# Design review of a nanobody against UPF0225 protein NCTC13159_02152

The target is UPF0225 protein NCTC13159_02152 from Pseudomonadota, possibly a single domain of it, and the binder is a 117-residue nanobody. All structures and effects on binding described here come from a prediction model, not from laboratory measurement.

Target sequence: MARPDSSRPRAPENEREACPCGGLAFADCCGRYLEHGDIPPTAEALMRSRYTAFVRHDAPYLLDTWAARTRPAALDFADAPQWLGLQVKAHVQHDDTHAEVEFVARYKVGGRAHRLHERSRFERSNDGRWRYIDGDLFE

Starting design: EVQLVESGGGLVQTGGSLRLSCTASGSTFKIIFLGWYRQVPGTQYELVAGITNGGVADYEDSVKGRFTISRDNAKNTLYLQMNSLKPEDTGMYYCAGLFSGPWVFSWGQGTQVTVSS

Computed backbone of the complex, before any changes:
Amino acid sequence: MARPDSSRPRAPENEREACPCGGLAFADCCGRYLEHGDIPPTAEALMRSRYTAFVRHDAPYLLDTWAARTRPAALDFADAPQWLGLQVKAHVQHDDTHAEVEFVARYKVGGRAHRLHERSRFERSNDGRWRYIDGDLFE
Amino acid sequence: EVQLVESGGGLVQTGGSLRLSCTASGSTFKIIFLGWYRQVPGTQYELVAGITNGGVADYEDSVKGRFTISRDNAKNTLYLQMNSLKPEDTGMYYCAGLFSGPWVFSWGQGTQVTVSS
Repeated sequence: MARPDSSRPRAPENEREACPCGGLAFADCCGRYLEHGDIPPTAEALMRSRYTAFVRHDAPYLLDTWAARTRPAALDFADAPQWLGLQVKAHVQHDDTHAEVEFVARYKVGGRAHRLHERSRFERSNDGRWRYIDGDLFE
Repeated sequence: EVQLVESGGGLVQTGGSLRLSCTASGSTFKIIFLGWYRQVPGTQYELVAGITNGGVADYEDSVKGRFTISRDNAKNTLYLQMNSLKPEDTGMYYCAGLFSGPWVFSWGQGTQVTVSS
């Protein structure tokens, strides 16, 4: 039997980590958008990249992918929850410039796991890029 | 910009009751989770009770059966009914909320609960 795993380097590298959004390895998934400047081609890809940016505390990416009229002035992650995973439930593109993504994100607070179930709205800006607007929470 | 304002703390004898309130204002983002935290001596906060936007409540084991958390979505107000209070429940109680959109917690300034022997 081959023993490739027993000789692997101990230190994890970003390009080998699983993507927080639940896709491929980070480098082949959201890393394309966060680190290499590729443009997410759909609202779902954007939403997944924004989840990963929240996990990684990437405020510049989050603010740059937020619609200007709903964008907060700043993001401070000192009190961010621990994110535990993402499951996209549905992606609906209404037309060339409007889409929604329904998802469940899990997070941990006080040693307990909880679920965020949201339908987020996205628009494609004049520069051709999808941006987050806001969302509605499921009960 | 978001403000969380706690009230209802005070001094009470062992076995007594208090009702804490927390009102959120100043945010257009929706509330994902609201919780009551108490500061353990030193620097740690512990979640005493929390409730999601869908009404799912969780409690620390030591307060189950004695404390009840609830929320009034129309008033953006969180309540904690504390019964059968013990000296061990003494502490500074903070309301904290997790908001959709920015996905970070906002904290109130706290309300003191003191349970005497």

Residues are numbered sequentially along each chain, not by an antibody scheme, and every substitution is in the binder.

The starting design engages the target with all three CDRs and part of its framework. In CDR3, Trp103 sits among the target's Tyr51, Phe54, Trp83, Phe103 and Leu116, while Leu98 and Phe105 lie against the target's Pro81. In CDR1, Ile32 and Phe33 cover strand residues including the target's Tyr107, Val109 and His114, and Lys30 forms a salt bridge with the target's Asp136. Asn53 of CDR2 hydrogen-bonds to the backbone of the target's Phe138. This design is the initial running best.

Candidate 1. Binding to the target under T28I is predicted to improve. Thr28 in CDR1 has no steady contact, whereas isoleucine rests on Thr70 in a target loop, and the binder's Thr52 also picks up the target's His114. The larger, nonpolar side chain probably buries a little more surface. T28I is carried forward.

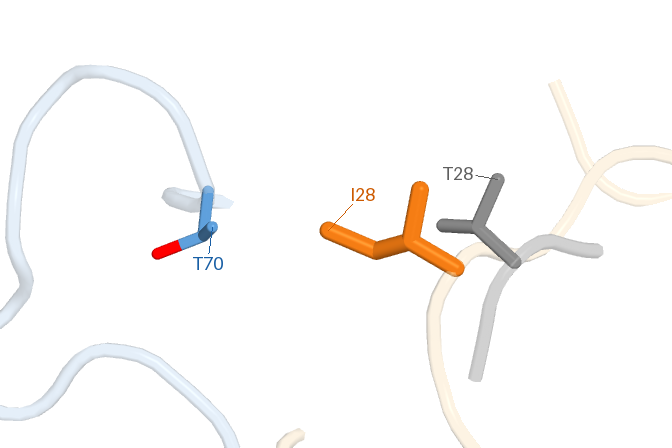
T28I beside the target's Thr70, with the old side chain in gray, the new one in orange and target residues in blue. Each close-up shows one of several predicted models, with close polar atoms joined by dashes; the discussion ignores those that don't recur across predictions.

Candidate 2. If you make S100L, predicted binding goes down. Ser100 in CDR3 hydrogen-bonds to the target's Glu118. Leucine touches Glu118, Gly135 and Leu137 but cannot make that bond, and the binder's contacts with the target's Trp66 and Thr70 disappear. A bulky hydrocarbon may be a poor neighbour for the carboxylate. The running best stands.

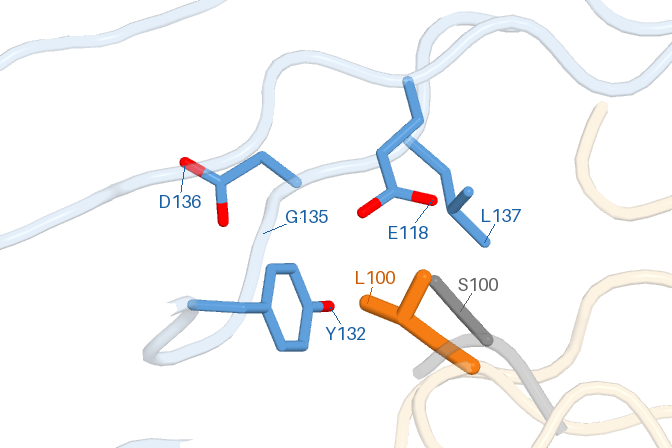
S100L with the target's Glu118, Gly135 and Leu137.

Candidate 3. After K30H and F33L, both in CDR1, modelled binding deteriorates sharply. His30 hydrogen-bonds to the backbone of the target's Gly135 but gives up the lysine's salt bridge to Asp136. Leu33 keeps the target's His114 yet no longer reaches Val109. Either loss could matter, and this pairing cannot separate them. Neither substitution is kept.

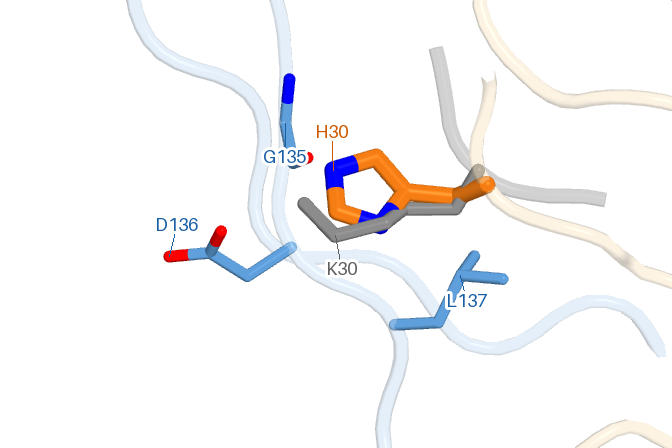
K30H with the target's Gly135, Asp136 and Leu137.

Candidate 4. The CDR3 pair W103T and F105M is likely, relative to the running best, to be highly detrimental to binding. Of the tryptophan's five target partners, threonine keeps only Phe54 and Trp83. Met105 stays on the target's Asp79 but loses Val109, and the bond from Ser100 to the target's Glu118 also goes. An underfilled aromatic pocket is a plausible cause, though both rings are removed together. The pair is dropped.

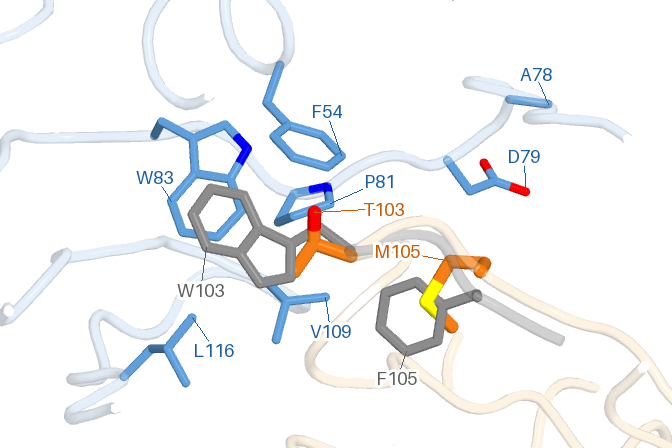
W103T and F105M with the target's Phe54, Asp79, Trp83, Val109 and Leu116.

Candidate 5. Binding after F33D is much reduced in the prediction. The phenylalanine lies on the target's Val109 and His114, whereas aspartate makes hydrogen bonds to Tyr107 and His114 and leaves Val109. The new bonds apparently cannot repay the lost ring packing and the cost of taking a charge out of water. Phe33 stays.

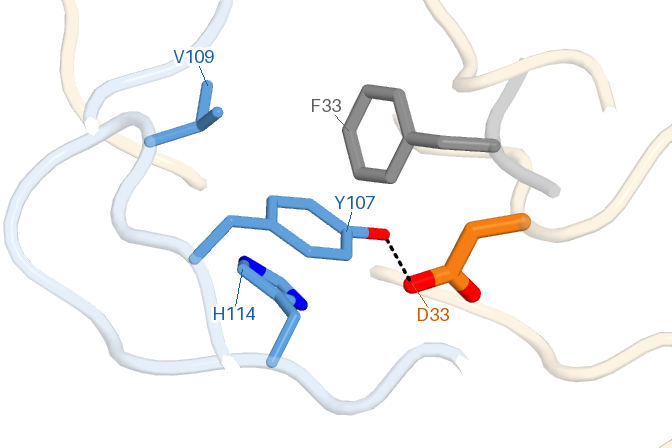
F33D with the target's Tyr107, Val109 and His114.

Candidate 6. Under P102W, binding is predicted to be impaired. Pro102 in CDR3 rests on the target's Trp66, but tryptophan contacts Pro72 instead. The binder's Ile28 and Phe29 also lose the target's Thr70 and Trp66, which suggests that the large ring fits awkwardly in this corner. It is not adopted.

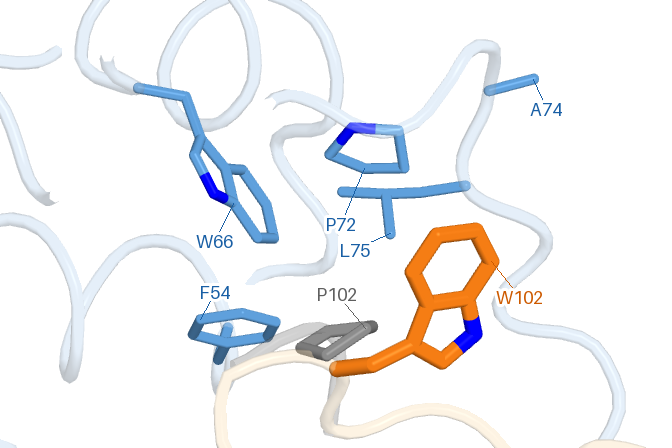
P102W with the target's Trp66 and Pro72.

Candidate 7. If you make I28M and L98G, computed binding falls steeply. Met28 retains the contact with the target's Thr70. Leu98 in CDR3 sits on the target's Pro81 and Tyr107, whereas glycine only grazes Tyr107, and the binder's Ile32 loses that tyrosine too. A gap and a looser backbone at position 98 are the likelier explanation, although this substitution is not tested alone. Both are discarded.

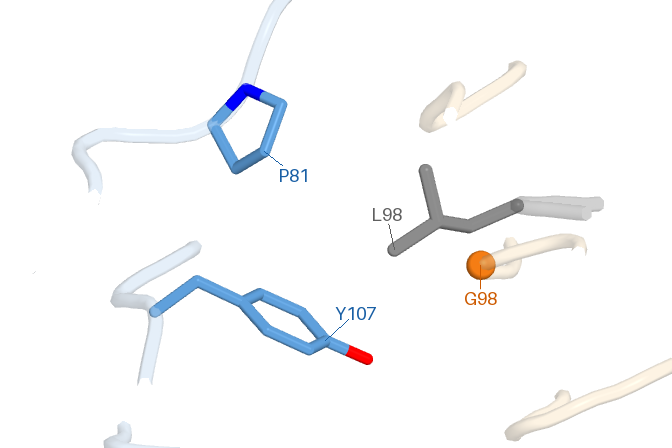
L98G with the target's Pro81 and Tyr107.

Candidate 8. Predicted binding after I32L and G101K deteriorates severely. In the running best, Ile32 contacts the target's Tyr107 and Leu116, and Gly101 of CDR3 just brushes the target's Phe54, Trp66 and Tyr132. The candidate cannot be placed on the target with confidence, so there are no reliable new contacts to read. A long, charged lysine may not fit among those rings, but the altered branching at position 32 could also contribute. The running best is unchanged.

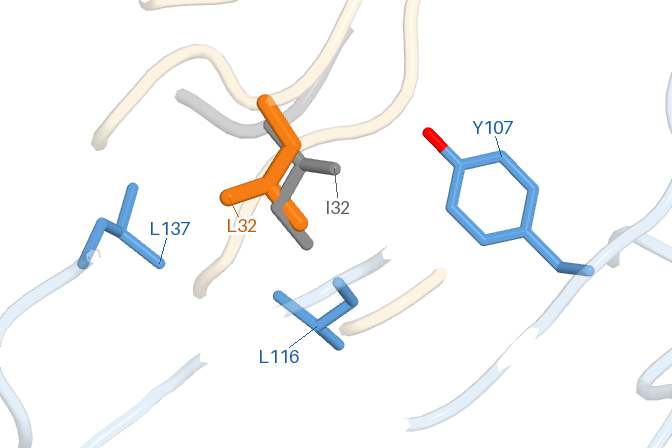
I32L with the target's Tyr107, Leu116 and Leu137.

Candidate 9. S100T with P102I is expected to benefit binding relative to the running best. Thr100 replaces the serine's hydrogen bond with packing against the target's Glu118 and Leu137, and Ile102 keeps the proline's contact with Trp66. Between them, the backbone of Gly101 gains a hydrogen bond to the target's Tyr132, although Phe29 loses its own Trp66 contact. Threonine is smaller than the leucine tried earlier and keeps a hydroxyl, which may suit the space beside Glu118. The credit belongs to the pair, and both are carried forward.

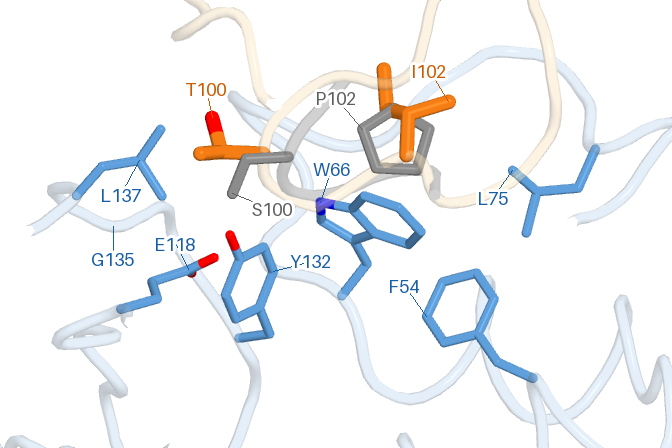
S100T and P102I with the target's Trp66, Glu118, Tyr132 and Leu137.

Candidate 10. Binding after F105L is modelled as reduced. Phe105 spans the target's Asp79, Ala80, Pro81 and Val109 and makes a backbone-to-backbone hydrogen bond with Asp79. Leucine keeps only the packing on Asp79. Being hydrophobic seems insufficient here without the reach of a broad ring. Phe105 stays.

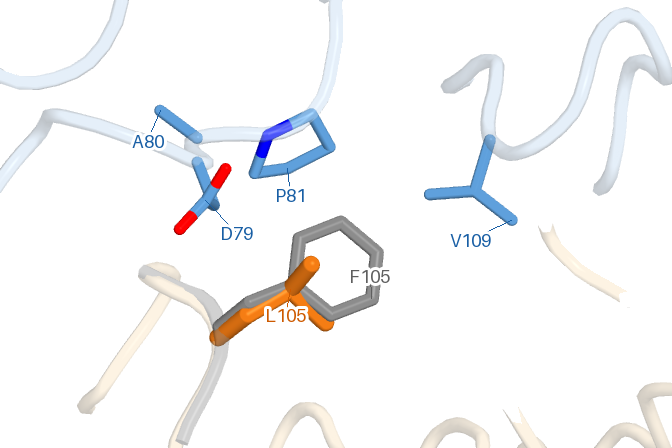
F105L with the target's Asp79, Ala80, Pro81 and Val109.

Candidate 11. Binding under K30I and N53W is predicted to be impaired. Both new side chains touch the target's Leu137, as the old ones do. However, Ile30 forfeits the salt bridge to the target's Asp136, and Trp53 lacks the asparagine's hydrogen bond to the Phe138 backbone. Giving up polar contacts without gaining a packing partner at either position may explain the decline, even with the lysine's charge removed from near the target's Arg121. Neither is kept.

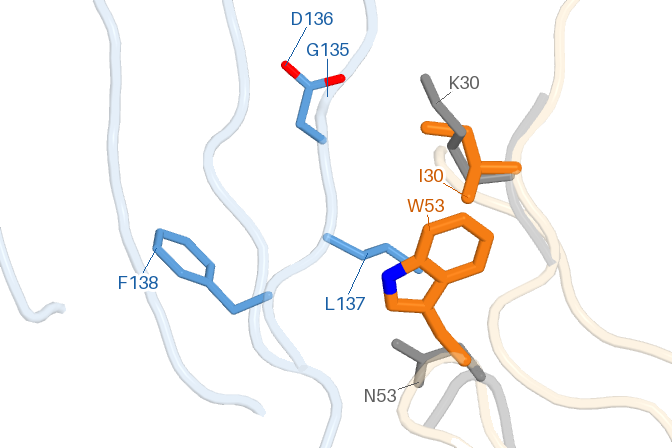
K30I and N53W with the target's Asp136, Leu137 and Phe138.

Candidate 12. If you make I32D, expected binding goes down. Isoleucine bridges the target's Tyr107, Leu116 and Leu137, while aspartate touches only Leu137. The whole binder shifts, and several other contacts rearrange. This largely nonpolar patch probably accommodates a carboxylate poorly, so Ile32 remains.

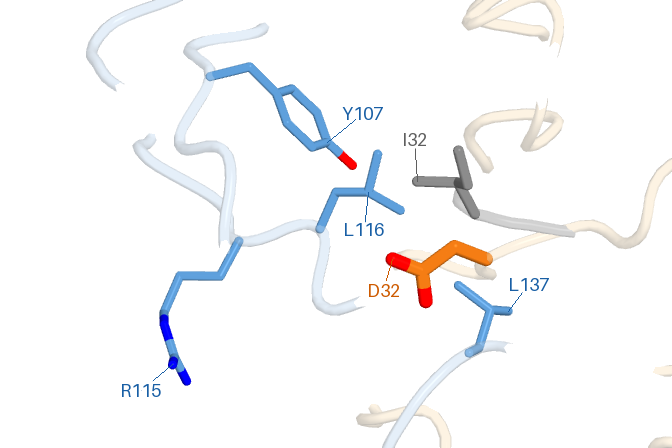
I32D with the target's Tyr107, Leu116 and Leu137.

Candidate 13. After I31P and G54V, modelled binding improves. Position 31 in CDR1 only skims the target's Leu137 with either side chain. In CDR2, Val54 reaches the target's terminal Glu139, where glycine has no steady contact. The binder's Phe29 also settles onto the target's Trp66, Thr70 and Asp134, while Phe105 loses Pro81. Proline may steady CDR1 as valine adds surface, but their shares are unknown. Both enter the running best.

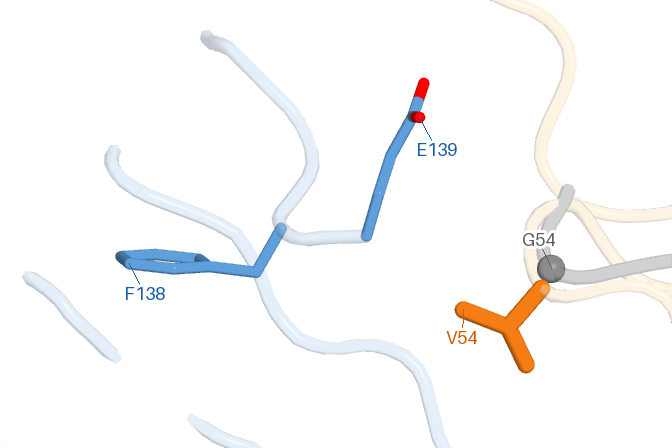
G54V with the target's Phe138 and Glu139.

Candidate 14. V104I is likely to be neutral for binding relative to the running best. Val104 in CDR3 contacts the target's Asp76 and Phe77, and isoleucine adds Leu75. Meanwhile, Phe29 loses the target's Thr70 and Phe105 loses Ala80, so gains and losses may cancel. Val104 is retained.

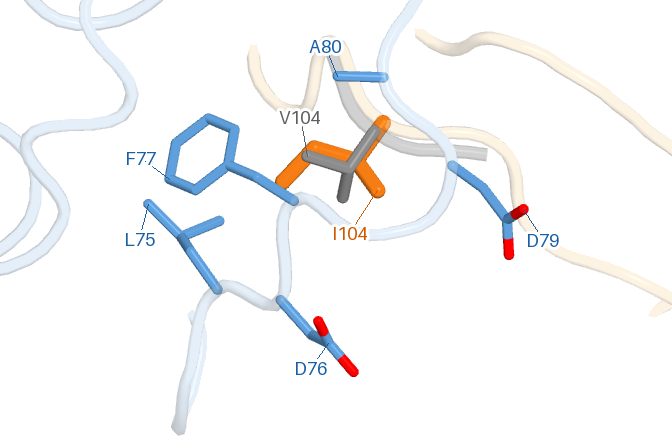
V104I with the target's Leu75, Asp76 and Phe77.

Candidate 15. Binding after K30Y and V54L is essentially unchanged in the prediction. Tyr30 lies on the target's Leu137, giving up the lysine's bonds to Asp136 and Gly135 along with its possible repulsion from Arg121. Leu54 touches the target's Glu139 as valine does, and Asn53 loses its bond to the Phe138 backbone. These polar contacts therefore seem replaceable in this combination, which cautions against blaming earlier declines on the salt bridge alone. The running best stands.

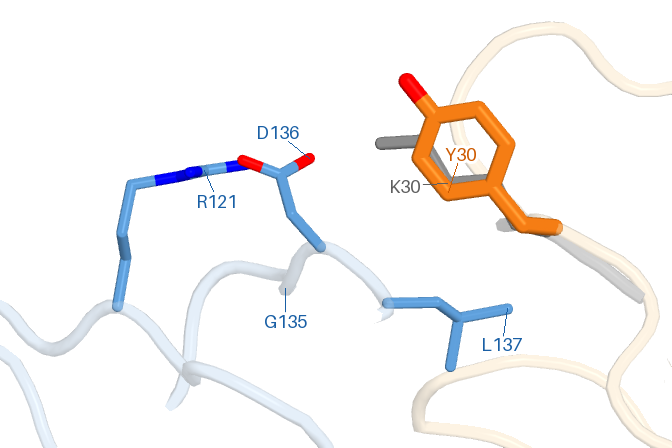
K30Y with the target's Arg121, Gly135, Asp136 and Leu137.

Candidate 16. Under F33S and T52Y, predicted binding is greatly impaired. Phe33 covers the target's Tyr107, Val109 and His114, but serine makes only faint contact with Tyr107. Tyr52 in CDR2 keeps the threonine's packing on His114 and adds a hydrogen bond to it. Given the result with F33D alone, the missing ring at position 33 is the likelier cause. The pair is dropped.

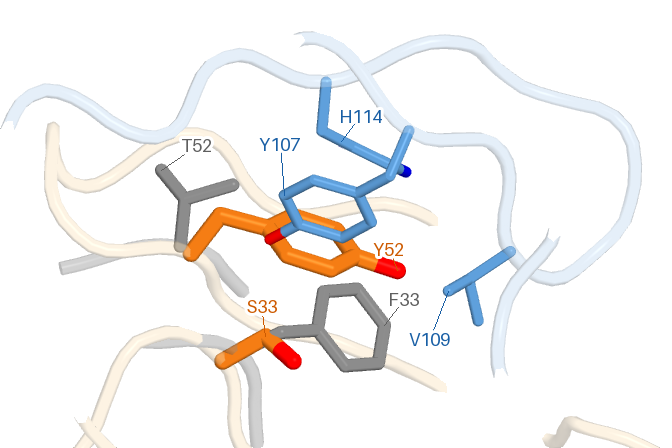
F33S and T52Y with the target's Tyr107, Val109 and His114.

Candidate 17. If you make L98M and I102L, computed binding stays about level. Met98 preserves the contacts with the target's Pro81 and Tyr107 and adds Trp83, while Leu102 moves from the target's Trp66 to Pro72. Both positions appear to accept similarly sized nonpolar side chains, unless opposing effects cancel. Since tryptophan at 102 also moves to Pro72, its earlier decline may reflect bulk more than the change of partner. Neither substitution is adopted.

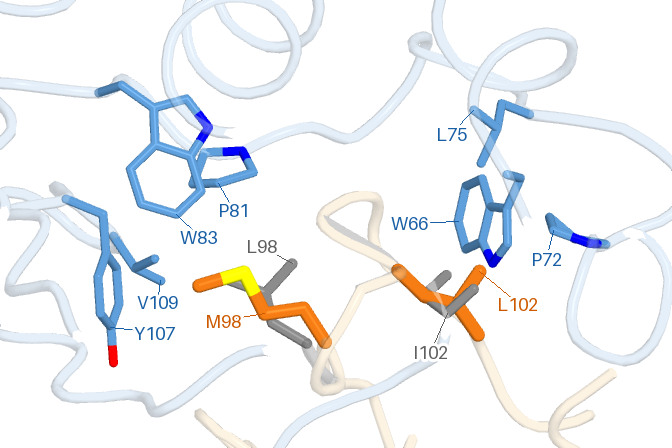
L98M and I102L with the target's Trp66, Pro72, Pro81, Trp83 and Tyr107.

Candidate 18. After N53I and F105A, modelled binding deteriorates markedly. Ile53 stays on the target's Leu137 but cannot make the asparagine's bond to the Phe138 backbone. Ala105 still touches the target's Asp79, yet loses Ala80, Val109 and the backbone hydrogen bond. Several CDR1 contacts go as well. The decline with F105L alone points to the missing ring, though N53I may add to it. Both are discarded.

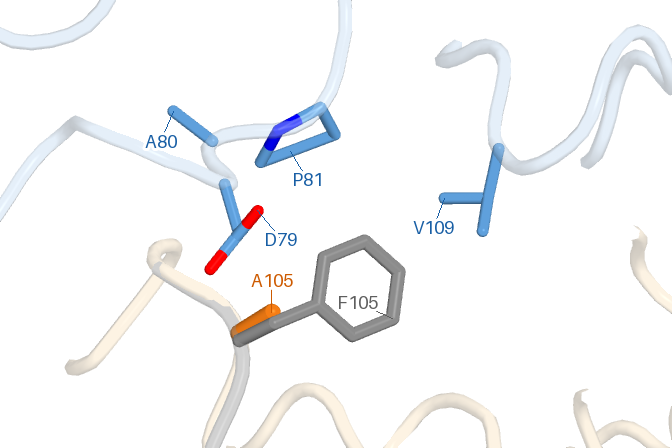
F105A with the target's Asp79, Ala80, Pro81 and Val109.

The best design overall is candidate 13, which carries T28I, I31P, G54V, S100T and P102I. It is predicted to bind far better than the starting design, with a confidently modelled interface.

Final design: EVQLVESGGGLVQTGGSLRLSCTASGSIFKPIFLGWYRQVPGTQYELVAGITNVGVADYEDSVKGRFTISRDNAKNTLYLQMNSLKPEDTGMYYCAGLFTGIWVFSWGQGTQVTVSS

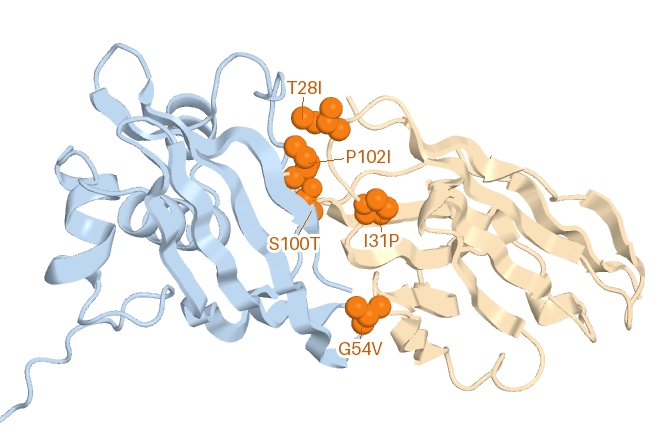
The final complex, with the target in pale blue, the binder in pale orange and the side chains that differ from the start as orange spheres.

For this target, the predictions favor a hydrophobic core with modest additions around it. Single substitutions support keeping three binder residues: Phe33 over the target's Tyr107, Val109 and His114, Phe105 along Asp79 and Val109, and Ile32 on Tyr107, Leu116 and Leu137. Paired substitutions suggest, less directly, keeping Trp103 in the aromatic pocket, leucine or methionine at 98, and glycine at 101.

Around that core, the predictions favor isoleucine at binder position 28, threonine at 100 together with isoleucine at 102, and proline at 31 together with valine at 54. Position 104 accepts valine or isoleucine. Lys30 and Asn53 are reasonable defaults, though their polar contacts do not appear indispensable. The changes to avoid are smaller replacements for the core rings, aspartate at 32 or 33, leucine at 100 and tryptophan at 102. New hydrogen bonds do not make up for lost core packing in these models.